# Editing a minibinder against a DUF3237 domain-containing protein from Rhizobiaceae

Target sequence: MADAINSEFAFEIRAKVSKPLDFGAGRNGSRMVFRIIDGSVSGPKFEGRILPGGADYALVRADGVTVIEAHYVIQNIDGTCVYVKNKGLFIANKDAIDRMDRGDPVADEEVYFRAAPVFDAPDGPHSWLADRLFISTCRFSLDEVTIRVYTVL

Starting binder sequence: MTKEEKLEKMEKKLDEFIEKLKNKGLFSEDELKGFKFFAKVLLKYPVFGSYYNGDYDKEYDEYLKLNIKDKNEFYDKFRKYHKEFLKLL

All structures and outcomes described here were predicted by computation, and none was verified by experiment.

## F48K

Binder Phe48, in helix 2, packed against target Phe46, Glu47 and Ile77, with backbone hydrogen bonds to target Asn76 and Asp78. Replacing it with lysine was predicted to be beneficial, and this variant became the template, the best design so far and the basis for further edits.

Lys48 made no lasting contact, and the binder shifted. Its Val47 left the interface, while its Leu42, Ser50 and Tyr51 reached target Pro125, Arg132 and Leu153, respectively. The benefit probably came from this repositioning.

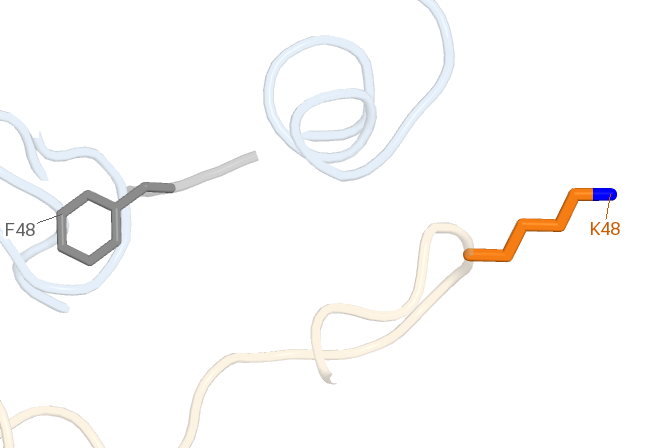
F48K, with the old binder overlaid on the new pose, the old side chain gray and the new one orange; target residues, blue in close-ups, are too distant to appear. Dashes in these pictures mark polar contacts in a single prediction; only those that persist from model to model count as bonds in the text.

## L42N/L64K/N72D

Binder Leu42, in helix 2, rested on target Asp78 and Pro125. Leu64 in helix 3 had no stable partner, and Asn72 in helix 4 grazed target Arg49. Together, the edits were predicted to be deleterious.

Asn42 hydrogen-bonded to target Asp78 but left Pro125, and the other edited residues gained nothing. The binder loop lost contacts with target Arg132 and Leu153, which may have outweighed the new bond.

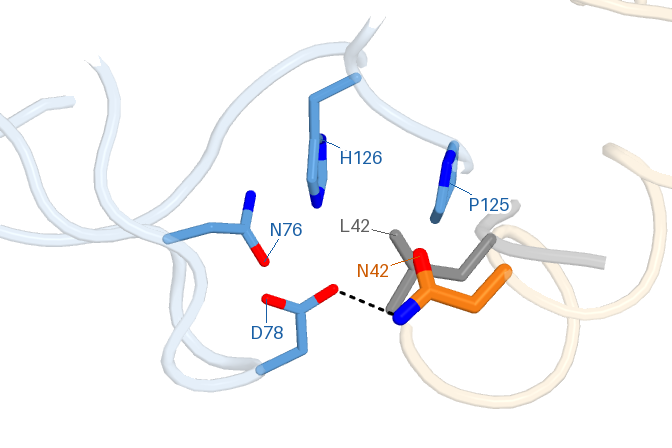
L42N beside target Asn76, Asp78, Pro125 and His126.

## P46S/N53Y

Neither Pro46 in binder helix 2 nor Asn53 in the following loop touched the target consistently. The variant was predicted to be strongly deleterious. It could not be placed reliably on the target, and the old contacts offered no explanation.

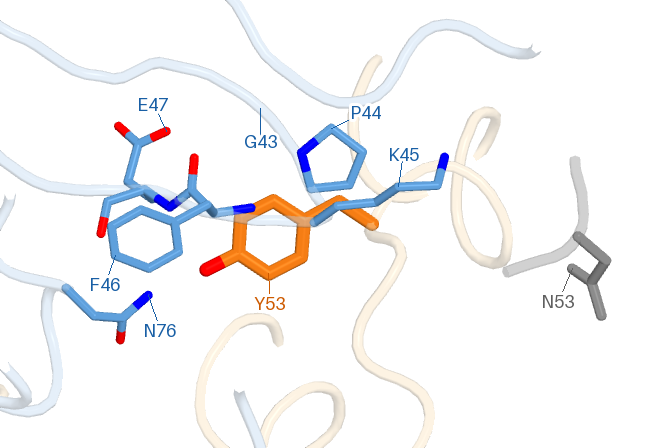
N53Y, overlaid on the template pose, near target Pro44, Lys45, Phe46 and Glu47.

## R79W

Arg79 in binder helix 4 lay against target Asp78 and Gly79, close to the like charge of target Arg49. Tryptophan here was predicted to be highly deleterious, and no dependable pose emerged. Any relief of charge repulsion may have been outweighed by the difficulty of fitting a large, rigid ring.

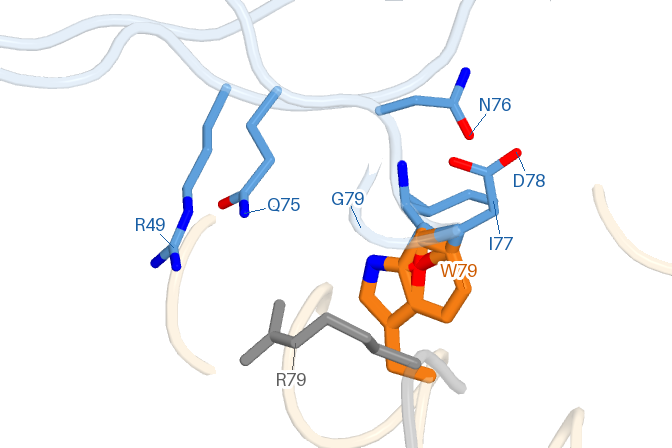
R79W among target Arg49, Ile77, Asp78 and Gly79.

## Y51G

Tyr51 in the binder loop packed against target Arg132 and Leu153. The edit to glycine was predicted to be strongly deleterious, leaving the binding mode uncertain. Removing the ring probably cost packing and made the loop more flexible.

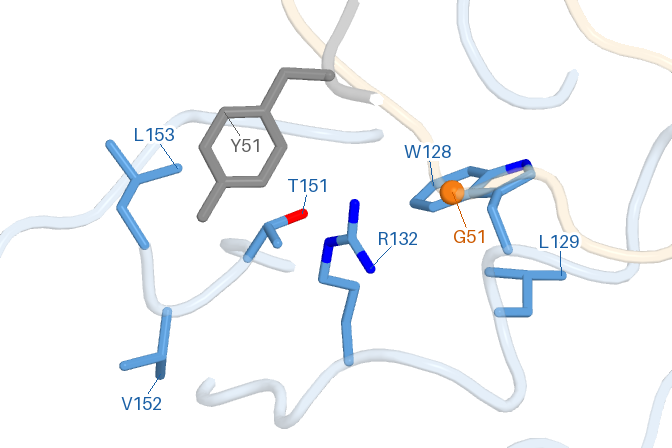
Y51G on the template pose, with target Trp128, Arg132 and Leu153.

## Y51L/Y63F/F74H

Binder Tyr51 touched target Arg132 and Leu153, Tyr63 in helix 3 hydrogen-bonded to target Glu47, and Phe74 in helix 4 met target Ile77. This combination was predicted to be severely deleterious and gave no reliable complex. Losing a ring at 51, a hydroxyl at 63 or hydrophobicity at 74 could each have contributed.

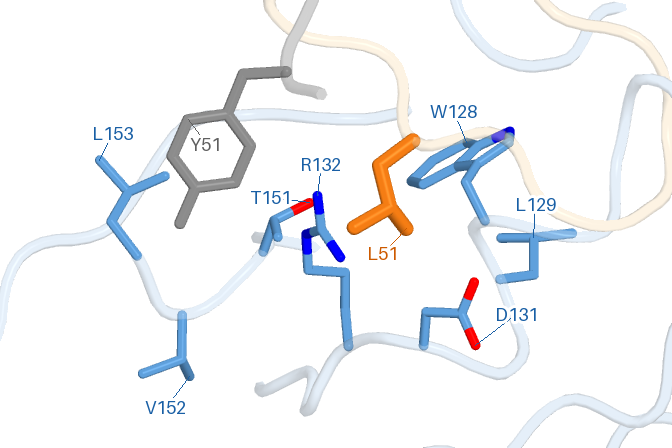
Y51L superimposed on the template pose near target Trp128, Arg132 and Leu153.

## G49S/Y52F/Y63F

In the binder loop, Gly49 brushed target Arg132 and Tyr52 lay on target Lys45 and Trp128, while binder Tyr63 bonded to target Glu47. The edits were predicted to be strongly deleterious, with the binder's placement unresolved. Two hydroxyls and a flexible glycine disappeared together, so the cause could not be assigned.

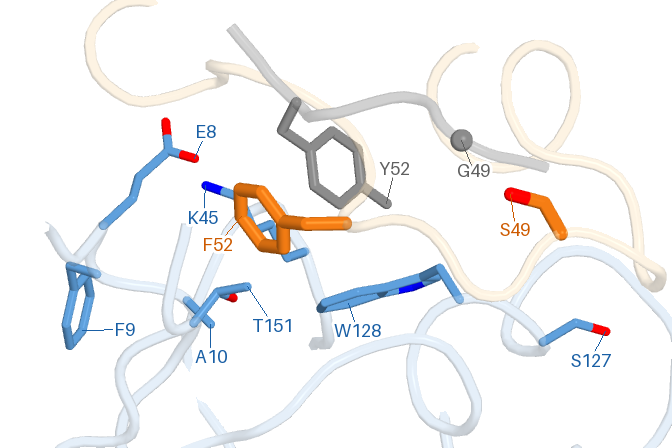
Y52F and G49S on the template pose, with target Glu8, Lys45 and Trp128.

## N53Y/R79A

Binder Asn53 lacked a steady partner, whereas binder Arg79 touched target Asp78 and Gly79 near Arg49. The pair of edits was predicted to be highly deleterious, and no trustworthy pose resulted. Removing the positive charge beside target Arg49 was apparently insufficient in this setting.

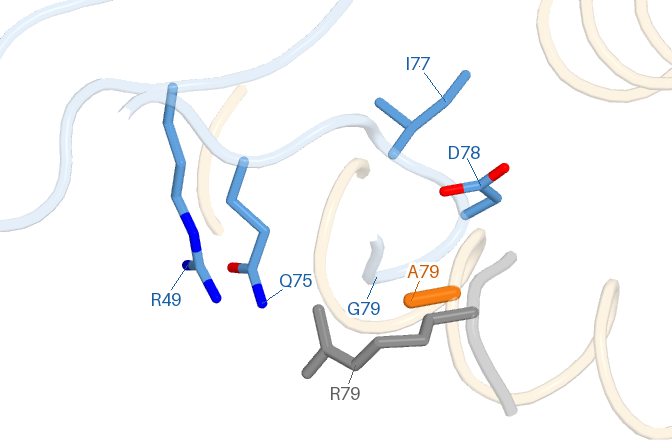
R79A near target Arg49, Asp78 and Gly79.

## L42N

Binder Leu42, which packed against target Asp78 and Pro125, was changed alone. Asparagine was predicted to be strongly deleterious, and the complex became ill defined. This template may have depended on the leucine's packing, although the loss had been milder when L64K/N72D accompanied the edit.

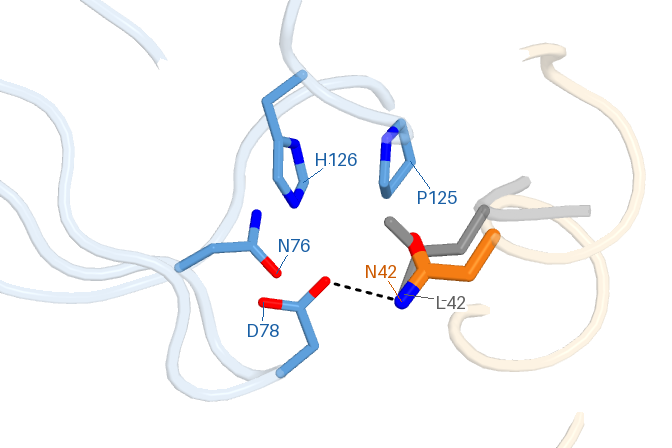
L42N with target Asn76, Asp78, Pro125 and His126.

## N53Y/D55N

Binder loop residues Asn53 and Asp55 had no persistent target contacts. Editing both was predicted to be severely deleterious. The variant had no convincing pose, and the contacts did not reveal why.

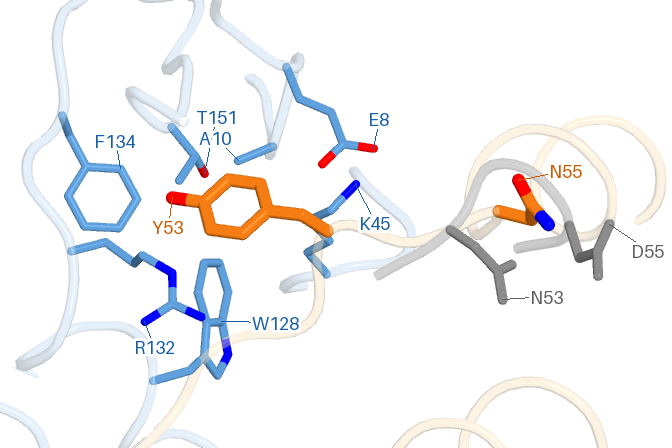
N53Y and D55N overlaid on the template pose near target Glu8, Lys45, Trp128 and Arg132.

## N53Y/N72D/R79A

In the template, which still carried only F48K, Asn53 had no stable partner, Asn72 skimmed target Arg49, and Arg79 sat near that same arginine while touching target Asp78 and Gly79. The three edits were predicted to be beneficial and were carried forward.

Asp72 formed a salt bridge and a backbone hydrogen bond with target Arg49. Ala79 packed against target Asp78, Tyr53 found no steady contact, and the binder loop lost contacts with target Arg132 and Leu153. Only N72D separated this variant from N53Y/R79A, so it made the difference in this background. It had formed no salt bridge in L42N/L64K/N72D, suggesting that the charge pairing needed suitable surroundings, perhaps the removal of binder Arg79.

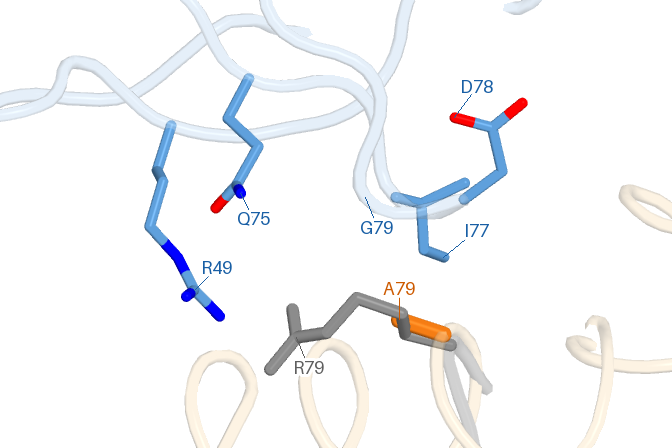
R79A beside target Arg49, Ile77, Asp78 and Gly79.

## P46S/D55N

In the new template, Pro46 lightly touched target Gly124, and Asp55 had no regular contact. The variant was predicted to be beneficial and became the template.

Ser46 only grazed target Pro125, but Asn55 hydrogen-bonded to target Glu8. Binder Phe37, Tyr51 and Tyr53 gained contacts with target Pro44, Arg132 and Glu8, respectively, while binder Tyr52 and Tyr63 let go of target Lys45 and Glu47. A neutral amide plausibly suited Glu8 better than another carboxylate, and serine may have freed the backbone. Neither edit was isolated, and each had fared poorly alongside N53Y on the earlier template.

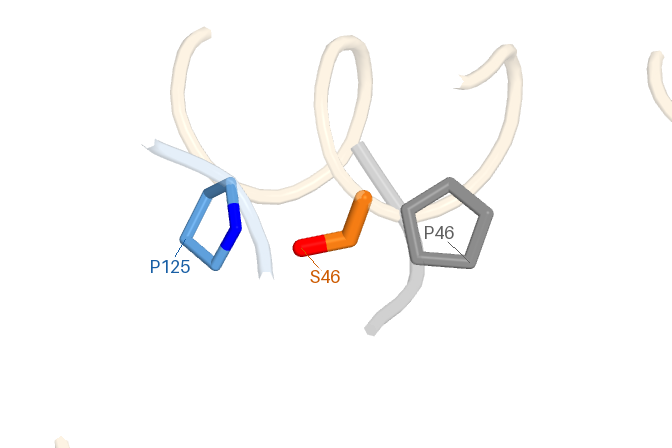
P46S next to target Pro125.

## N23K/L42N/L64K

Asn23 in binder helix 1 and Leu64 in helix 3 made no sustained contact, while binder Leu42 still lay on target Asp78 and Pro125. These edits were predicted to be deleterious.

Asn42 bonded to target Asp78 and stayed against Pro125. Binder Ala79 and His82 gained packing with target Asp78, but binder Tyr45 left target Lys45. These mixed changes did not clearly explain the decline.

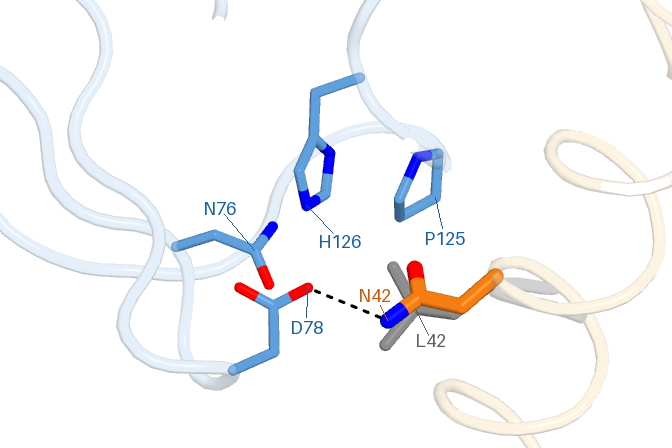
L42N among target Asn76, Asp78, Pro125 and His126.

## F38Y/N55D

Phe38 in binder helix 2 packed against target Glu47 and Ile77, and binder Asn55 bonded to target Glu8. Changing both was predicted to be strongly deleterious.

Tyr38 kept its packing and added hydrogen bonds to target Glu47 and the Gly43 backbone. Asp55 lost the bond to Glu8, and binder Phe37, Ser50 and Tyr53 each lost packing. Repulsion from target Glu8 may have disturbed the loop, though a cost of burying the new hydroxyl could not be excluded.

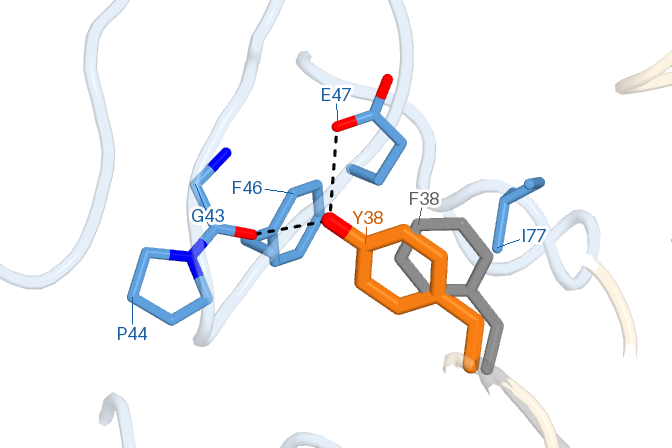
F38Y with target Gly43, Glu47 and Ile77.

## Y45M/Y53P/Y60K

Tyr45 in binder helix 2 touched target Lys45, Pro125 and Trp128. Binder Tyr53 by now nestled among target Glu8, Lys45, Trp128, Arg132, Thr151 and Leu153. Tyr60 in helix 3 covered target Gly43, Pro44 and Glu47, bonding to Glu47 and the Gly43 backbone.

Replacing all three was predicted to be severely deleterious, and no credible pose remained. Lost aromatic packing was a likely cause, perhaps compounded by proline constraining the loop.

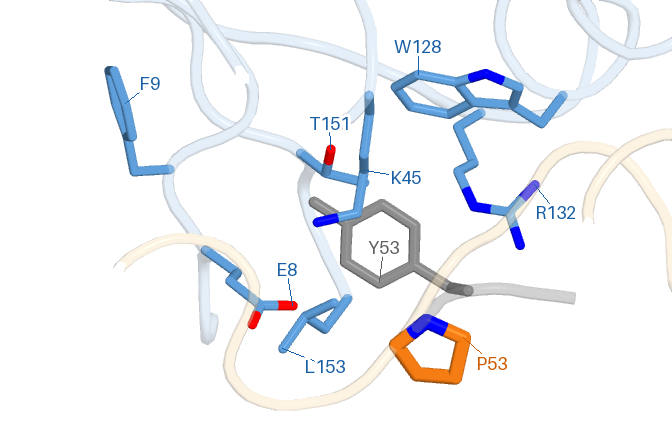
Y53P on the template pose, amid target Glu8, Lys45, Trp128, Arg132 and Leu153.

## F38L

The ring of binder Phe38 rested on target Glu47 and Ile77. Leucine in its place was predicted to be highly deleterious, and the binder could not be positioned with confidence. Hydrophobicity alone seemed insufficient here, with the ring's size or flat shape probably mattering too.

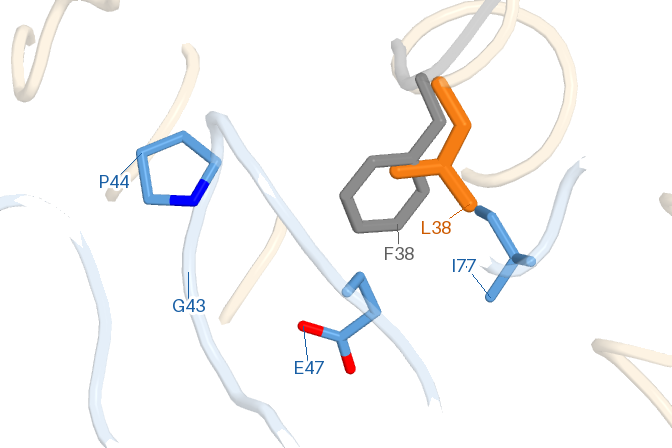
F38L overlaid on the template pose near target Pro44, Glu47 and Ile77.

## V41R/L42A/Y75I

In binder helix 2, Val41 brushed target Pro44 and Leu42 met target Asp78 and Pro125. Tyr75 in helix 4 lay across target Glu47, Gly48, Arg49 and Ile77, hydrogen-bonding to Glu47. The variant was predicted to be strongly deleterious.

Arg41 bonded to the backbone of target Pro44, but Ala42 fell out of contact and Ile75 no longer reached target Glu47, which binder Lys71 now touched. Binder Phe37 and Tyr45 also lost packing. The smaller side chains probably gave up more than the arginine supplied.

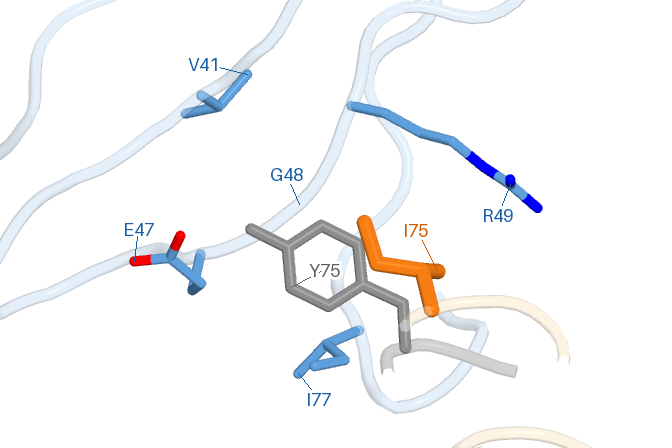
Y75I against target Glu47, Gly48, Arg49 and Ile77.

## L42N on the updated template

Binder Leu42, still against target Asp78 and Pro125, was again edited alone. The change was predicted to be neutral, and the template was retained.

Asn42 bonded to target Asp78 and kept Pro125, and binder His82 also reached Asp78, possibly offsetting packing lost by binder Phe37, Tyr45 and Tyr53. The remodelled interface may have relied less on leucine than the earlier one. By comparison, the decline with N23K/L42N/L64K pointed to one or both lysines.

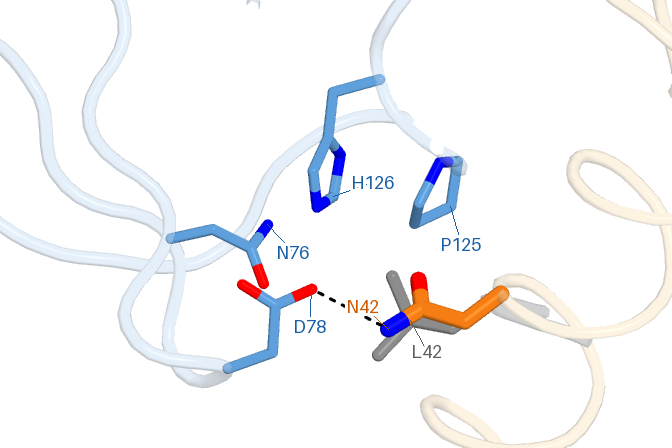
L42N near target Asn76, Asp78, Pro125 and His126.

## The final design: P46S/F48K/N53Y/D55N/N72D/R79A

The best design had a confidently modelled interface, and its six edits together were predicted to be strongly beneficial relative to the start.

Final binder sequence: MTKEEKLEKMEKKLDEFIEKLKNKGLFSEDELKGFKFFAKVLLKYSVKGSYYYGNYDKEYDEYLKLNIKDKDEFYDKFAKYHKEFLKLL

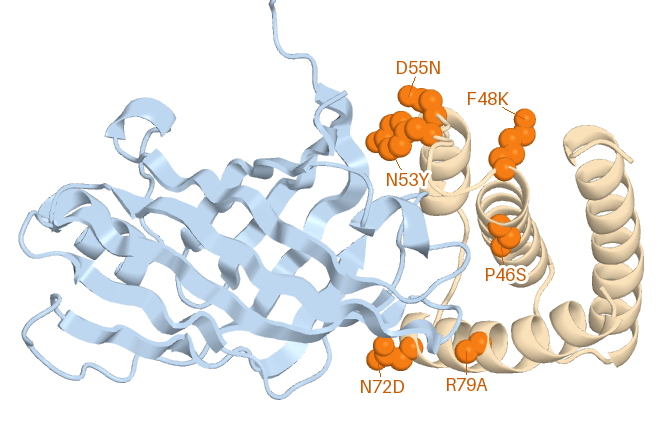
The whole final complex, with the target pale blue, the binder pale orange and the side chains that differ from the start as orange spheres.

## What the target wanted from a binder

The predictions favored aromatic side chains at binder positions 38, 60 and 75, around target Glu47 and neighboring Pro44 and Ile77, with the tyrosines at 60 and 75 also supplying hydrogen bonds. Binder Tyr45 and Tyr53 covered a second patch around target Lys45 and Trp128, while binder residues 50 to 52 made backbone hydrogen bonds with target Arg132. Leucine was the safer choice at 42, where asparagine was tolerated only in the final template, and lysine was preferred to phenylalanine at 48, apparently through its effect on the pose.

The favored charge pattern placed binder Asp72 and Asp76 against target Arg49, with a small, uncharged residue at 79 and a neutral amide at 55 facing target Glu8. The predictions argued against leucine at 38, glycine at 51, tryptophan at 79 and combinations that stripped away interface tyrosines. Several retained edits helped only in particular combinations, and extra hydrogen bonds brought no predicted gain in variants such as F38Y/N55D and V41R/L42A/Y75I, which also lost packing.